# Redesigning a minibinder against a HEPN domain-containing protein

The target was a HEPN domain-containing protein from Hyphomicrobiales.

Target sequence: MKAEELRARRILAFRDLAAQELDAARLLAEGHGAQAAYFLQQSVEKLARGLLEMLDIPVGPTHNIQQLARMMDGRPEWTERFAALDELSVASTRYRYPGPKGNISTVDPKRLGELIVAVTALHEEFAAVLTAFTRKNGG

Starting binder: GLVLSMEMPMDESDFDFFIDMAKGWEKDDPDVTFDVDFEKLKKPGGKLTMSSKDGNTKMELTNVSKNSARLRIYKKEN

Every structure and every effect on binding described here was computed, not measured.

## Step 1: L4->I, D14->V, M21->Q, I73->K

The binder bearing these changes was predicted to underperform the starting design, which remained the working design. Binder I73 had covered target A24, L27 and L28. Lysine kept only the packing on L27, adding hydrogen bonds to the target backbone at L27 and E30. Binder I4 also lost target A24, while V14 reached target F39.

In the binder's helix, M21 had rested against target Y38 and Y95, whereas glutamine hydrogen-bonded to target Q35 and the Y95 backbone. The new polar contacts may not have repaid the lost hydrophobic ones, but the whole binder shifted, so the cause was uncertain.

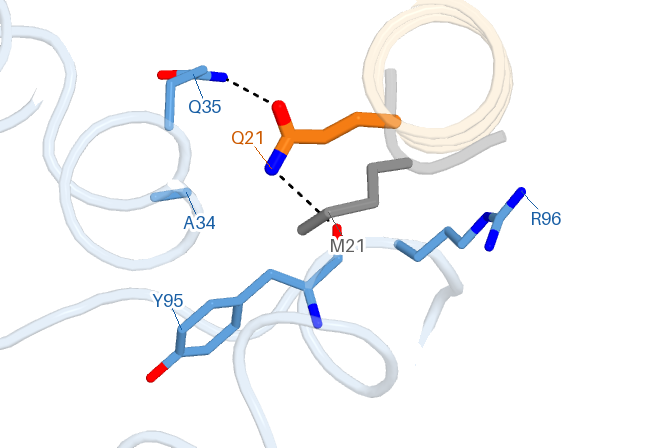
M21->Q near target A34, Q35, Y95 and R96, with the old binder overlaid on the new pose (old side chain gray, new orange, target blue). Each close-up shows one of several predicted models, with close polar atoms joined by dashes; a bond that most other predictions lack is treated as absent in the text.

## Step 2: W25->Y, D28->N

Relative to the working design, this pair strengthened the modelled association and was carried forward. Binder W25 had leaned on target A34, and tyrosine lay against target I104 instead. Binder D28 had only grazed I104, whereas the neutral asparagine settled against target P98 and G102. Binder D14 also gained a hydrogen bond to target Y38. A closer fit at this end of the helix plausibly helped, though neither change was tested alone.

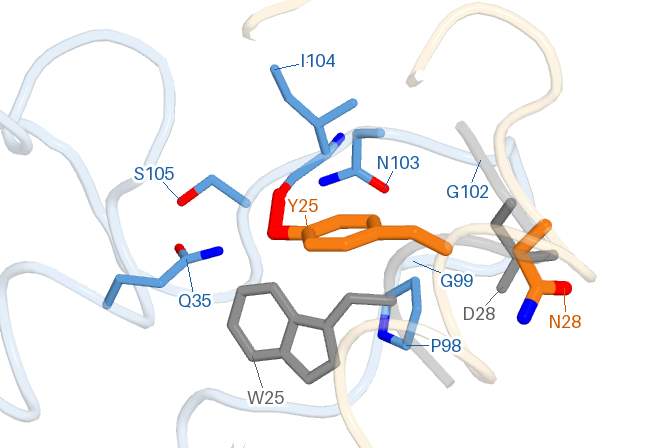
W25->Y and D28->N near target P98, G102 and I104, with the old binder overlaid on the new pose.

## Step 3: F17->L, Y25->L, I73->E

Adding these changes was expected to make binding much weaker, so they were dropped. No reliable pose emerged, leaving only the old contacts to reason from. Binder F17 and Y25 had placed rings against target Y38 and I104, respectively, and leucine may have covered less of those surfaces. Glutamate at 73 would also have brought a charge to the nonpolar patch of target A24, L27 and L28.

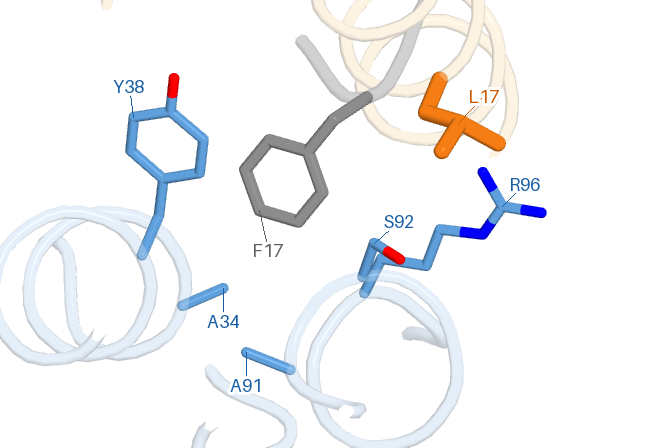
F17->L near target Y38, S92 and R96, with the variant overlaid on the earlier pose.

## Step 4: P9->N, V32->Y, I73->M

Compared with the working design, this binder showed a large loss of predicted affinity and was discarded. It could not be placed with confidence. Binder P9 had touched target L17, and asparagine may have loosened that loop. Methionine kept position 73 hydrophobic, but lacked the branched shape that had fitted target A24, L27 and L28. Binder V32 had made no lasting target contact, so any harm from tyrosine might have come through the fold.

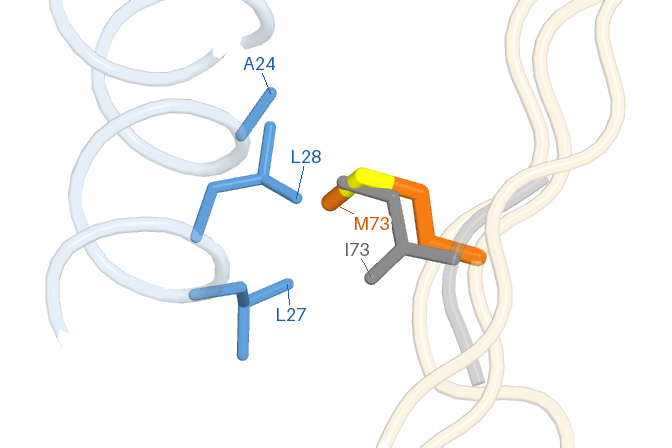
I73->M beside target A24, L27 and L28.

## Step 5: L4->W, P9->L, T57->A

With these swapped in, the design ended up a much weaker binder in the prediction and was set aside. Again, the pose was uncertain. Tryptophan may have been too bulky where binder L4 had met target A24 and L27, and leucine removed the rigid proline beside target L17. Binder T57 had sat against target H32, with a backbone hydrogen bond, and alanine offered less side chain to pack there.

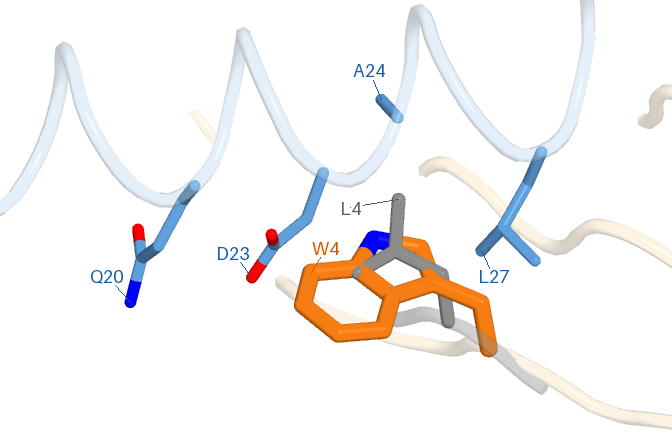
L4->W among target Q20, D23, A24 and L27.

## Step 6: G24->Y, Y25->Q, K27->E, S52->T

These changes made the computed interaction stronger, and all four entered the working design. Binder G24 had hardly reached target P98, whereas tyrosine packed against target N103 and hydrogen-bonded to it. Glutamine at 25 traded packing on target I104 for a hydrogen bond to target Q35.

Binder T52 stayed against target G31 and H32 but lost a backbone hydrogen bond, and position 27 had no stable contact either way. Binder M21 and M50 picked up target A34 and H32, respectively. The added ring was a plausible contributor, but the gain belonged to the set.

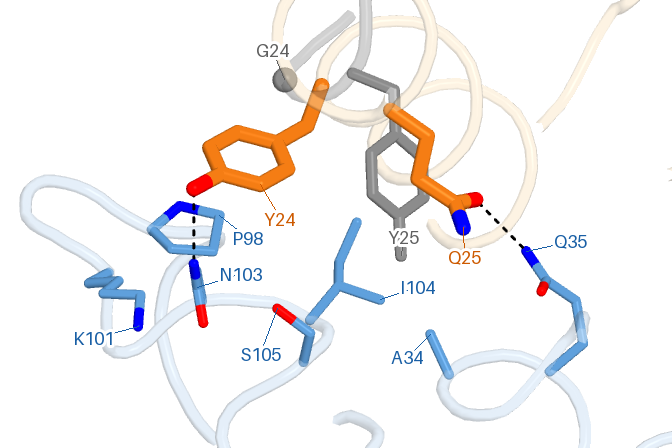
G24->Y and Y25->Q near target Q35, P98, N103 and I104.

## Step 7: I73->V, K75->M

The binder bearing this pair was predicted to underperform the working design and was not kept. Valine, one carbon smaller than isoleucine, retained target L28 but lost A24 and L27. Binder K75 had packed against target L27 and hydrogen-bonded to its backbone. Methionine's side chain could not donate that bond and only brushed L27. Both changes apparently loosened the hold on the same target helix.

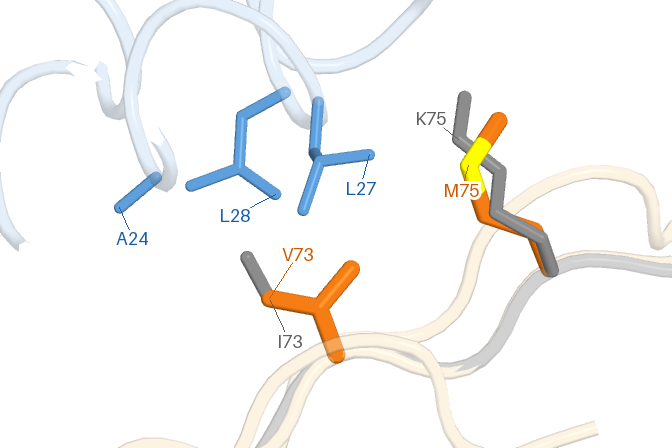
I73->V and K75->M beside target A24, L27 and L28.

## Step 8: E7->L, M10->S, S51->T

Relative to the working design, these changes weakened the modelled association and were left behind. Binder positions 7 and 51 only skimmed target L17 and H32, respectively, both before and after. The visible difference was at binder M10, which had lain against target Y38, while the short, polar serine made no consistent contact. That loss was the simplest explanation, though it was not isolated.

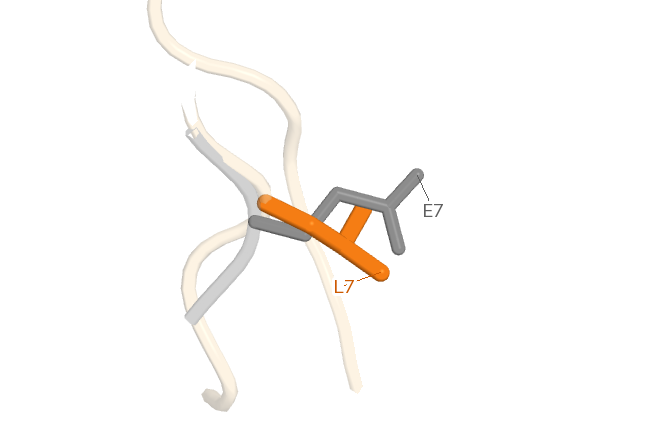
E7->L, with no target residue near enough to be drawn.

## Step 9: D14->P, F17->W, D20->R, M50->E

Adding this set was expected to weaken binding greatly, and the working design stood. Proline at 14 touched target Y38 and F39 but gave up the hydrogen bond to Y38. Binder F17 had contacted target Y38 and S92, whereas tryptophan spread over target A34, Q35, Y38 and Y95. It may have crowded binder M21, which lost A34 and Q35. Binder M10 also lost target Y38.

Glutamate at 50 replaced packing on target H32 and Q35 with hydrogen bonds, perhaps at the cost of burying a charge. Binder D20 had no stable contact by then, and arginine merely grazed target R96, a like charge.

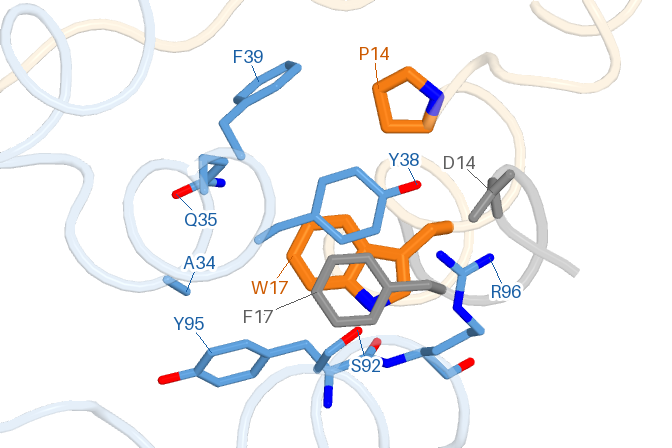
F17->W and D14->P near target A34, Q35, Y38, F39 and Y95.

## Step 10: L4->H, F18->W, T52->S, L71->R

Compared with the working design, this variant showed a large drop in predicted affinity and was rejected. Binder H4 kept target A24 and L27 and added a hydrogen bond to target D23. Binder R71 kept target F39, reached A24 and formed a salt bridge with target E21. Tryptophan at 18 met the same target residues as phenylalanine had (Q35, Y38 and F39).

However, serine at 52 largely let go of target G31 and H32, binder M8 lost target F39, and binder M10 and D14 lost their packing and hydrogen bond, respectively, to target Y38. The new polar pairs seemingly could not offset that disruption.

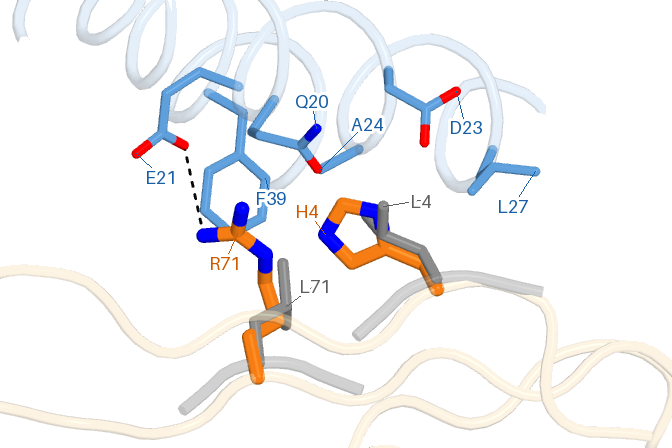
L4->H and L71->R near target E21, D23, A24, L27 and F39.

## Step 11: M6->N, K75->Y

Swapping in this pair gave a far weaker binder in the model, so neither change was retained. Binder M6 had rested on target Q20, and asparagine instead hydrogen-bonded to target Q20 and D23. Tyrosine at 75 still touched target L27 but lost the bond to its backbone. Along the binder's first strand, S5 and E7 gained contacts, while V3 and L4 came off target L27 and L4 also left target A24. That hydrophobic cover was probably worth more than the new bonds.

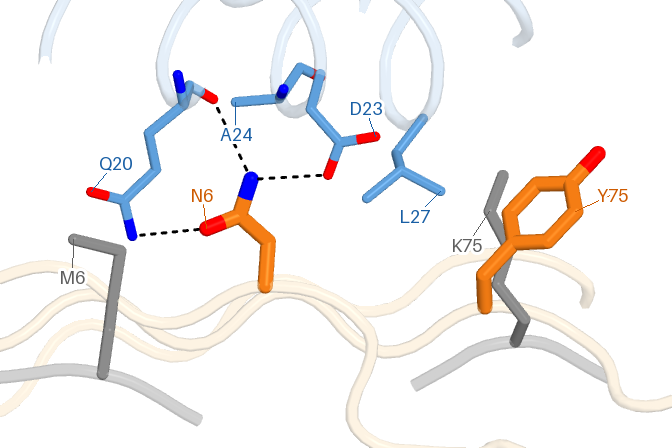
M6->N and K75->Y near target Q20, D23 and L27, with the old binder overlaid on the new pose.

## Step 12: D14->L, F18->L, M21->H, M59->I

These changes made the computed interaction much weaker than the working design's and were dropped. Binder F18 had spanned target Q35, Y38 and F39, but leucine scarcely reached Q35. Histidine at 21 exchanged packing on target A34 and Q35 for hydrogen bonds to Q35 and the target Y95 backbone, while binder Q25 lost its own bond to Q35.

Binder L14 stayed on target Y38, and I59 added target H32 to its contacts. With binder M8 and M10 also disengaging, thinner packing around target Y38 and F39 was a likely cause.

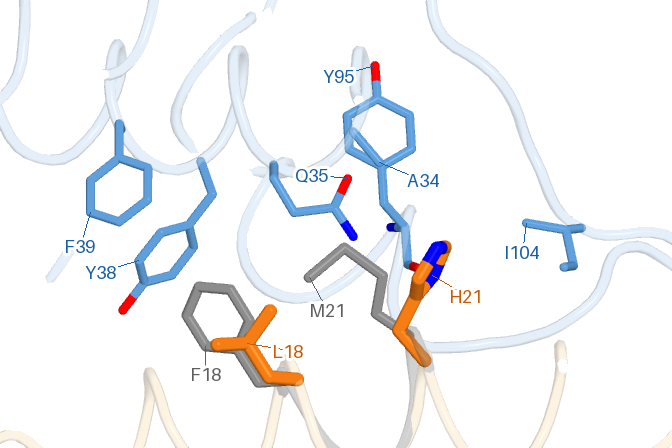
M21->H and F18->L near target Q35, Y38, F39 and Y95.

## Step 13: M8->P, M50->Q, T57->S

The binder bearing this trio was predicted to outperform the working design, and replaced it. Binder M50 had simply packed against target H32 and Q35, whereas glutamine hydrogen-bonded to both without introducing a charge. Serine at 57 stayed against target H32 and hydrogen-bonded to it, in place of the earlier backbone bond. Proline at 8 kept target F39 and may have stiffened its loop.

Binder T52 and K75 lost packing on target H32 and L27, respectively. The neutral polar network plausibly outweighed this, though the three changes were never separated.

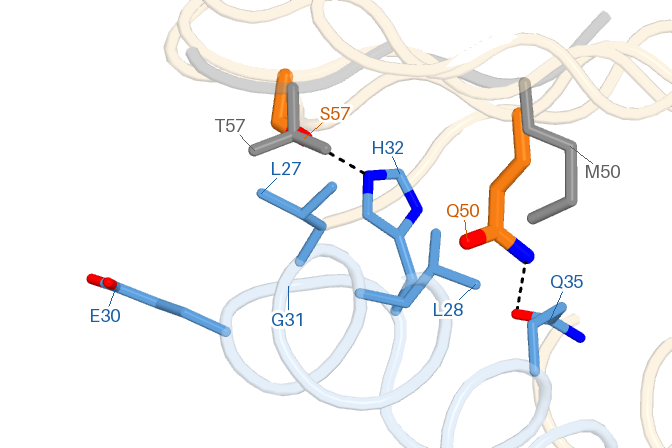
M50->Q and T57->S near target G31, H32 and Q35.

## Step 14: D14->L, F17->M, Q25->R, S57->Q

Relative to the working design, this set greatly weakened the modelled association and was discarded. Binder D14 had by then been hydrogen-bonding to target Q42 and H63. Leucine relieved a like-charge approach to target E45 but lost both bonds, resting on target Y38 instead. Methionine at 17 kept Y38 and exchanged target Q41 for R96.

Binder Q25 had fitted against target H32 and A34 and bonded to the A34 backbone, whereas arginine made only glancing contact. Binder Q57 kept target H32 and added a bond to the target L27 backbone, but binder K75 lost its own. The losses at 14 and 25 seemed the likeliest causes.

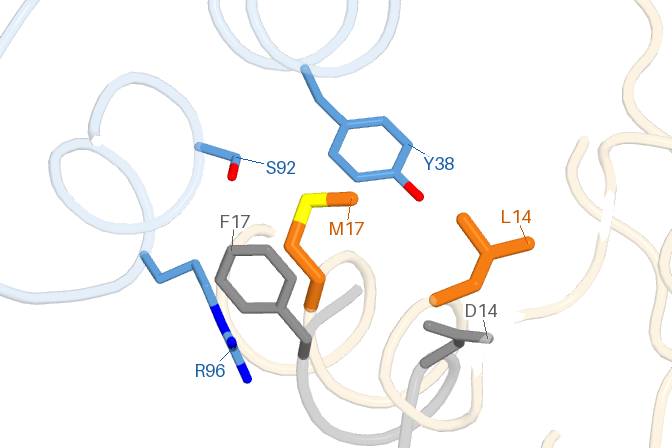
F17->M and D14->L near target Y38, S92 and R96, with the old binder overlaid on the new pose.

## Step 15: V3->D, Q50->R

Adding this pair was expected to make binding far weaker, and it was not adopted. There was no dependable pose to inspect. Aspartate put a charge where binder V3 had covered target L27, and arginine may have been too long, or too costly to bury, where binder Q50 had bonded to target H32 and Q35.

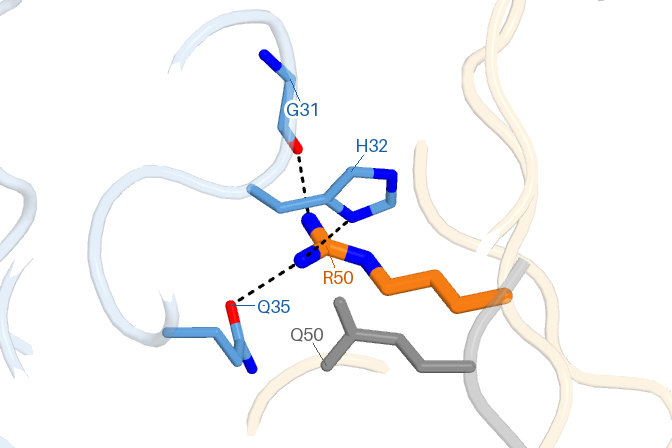
Q50->R beside target G31, H32 and Q35.

## Step 16: F17->V, Q25->R, L61->E, L71->V

Compared with the working design, this binder showed a steep loss of predicted affinity and was rejected. Its placement was unresolved. The valines shortened binder F17, which had met target Y38 and Q41, and binder L71, which had met target F39. Arginine again replaced the glutamine beside target H32 and A34. Binder L61 had hardly contacted target F39, so glutamate there might instead have disturbed the binder's own packing.

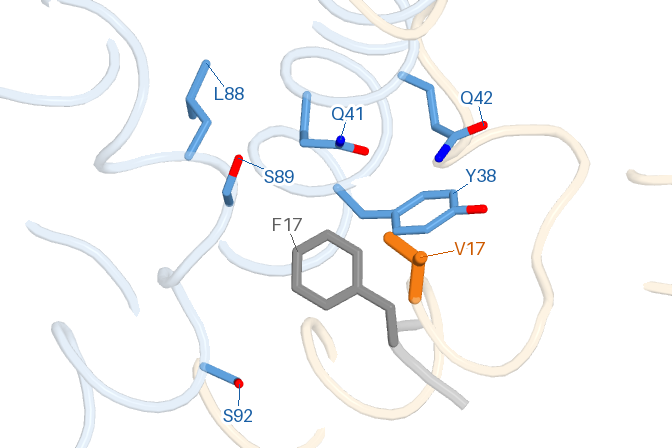
F17->V near target Y38, Q41 and Q42, with the variant overlaid on the earlier pose.

## The final design

The best design came from step 13 and combined the changes of steps 2, 6 and 13: M8->P, G24->Y, W25->Q (by way of tyrosine), K27->E, D28->N, M50->Q, S52->T and T57->S. It was predicted to bind far better than the start, with a confidently modelled interface.

Final binder: GLVLSMEPPMDESDFDFFIDMAKYQEENDPDVTFDVDFEKLKKPGGKLTQSTKDGNSKMELTNVSKNSARLRIYKKEN

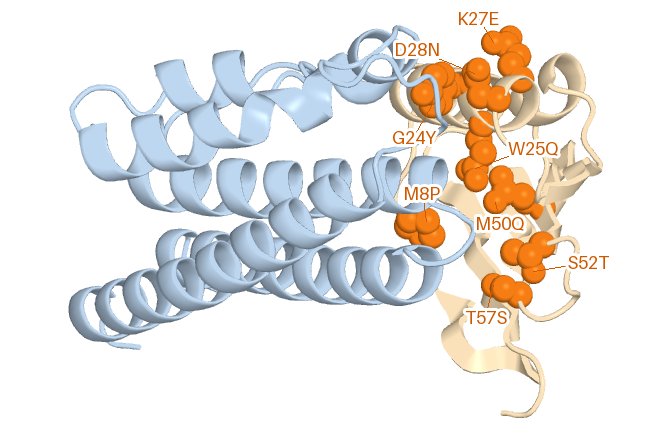
The final complex, with the target pale blue, the binder pale orange and side chains that differ from the start as orange spheres.

## What this target wants from a binder

The predictions favored hydrophobic cover in two places. Binder V3, L4, M59 and I73 covered the patch of target A24, L27 and L28, with K75 bonding to the L27 backbone. Binder P8, M10, F17, F18 and L71 surrounded target Y38 and F39, with M21 nearby on target A34.

Around those patches, they favored hydrogen bonding: neutral Q25, Q50 and S57 facing target H32, A34 and Q35, D14 reaching target Q42 and H63, and Y24 lying along the backbone of target S105 and T106.

Because changes always came in groups, the rules for single positions remained inferences. The predictions disfavored sets that shrank binder M10, F17, F18 or I73, put charges at binder positions 3, 25, 50, 71 or 73, or gained polar contacts at the expense of packing on either hydrophobic patch.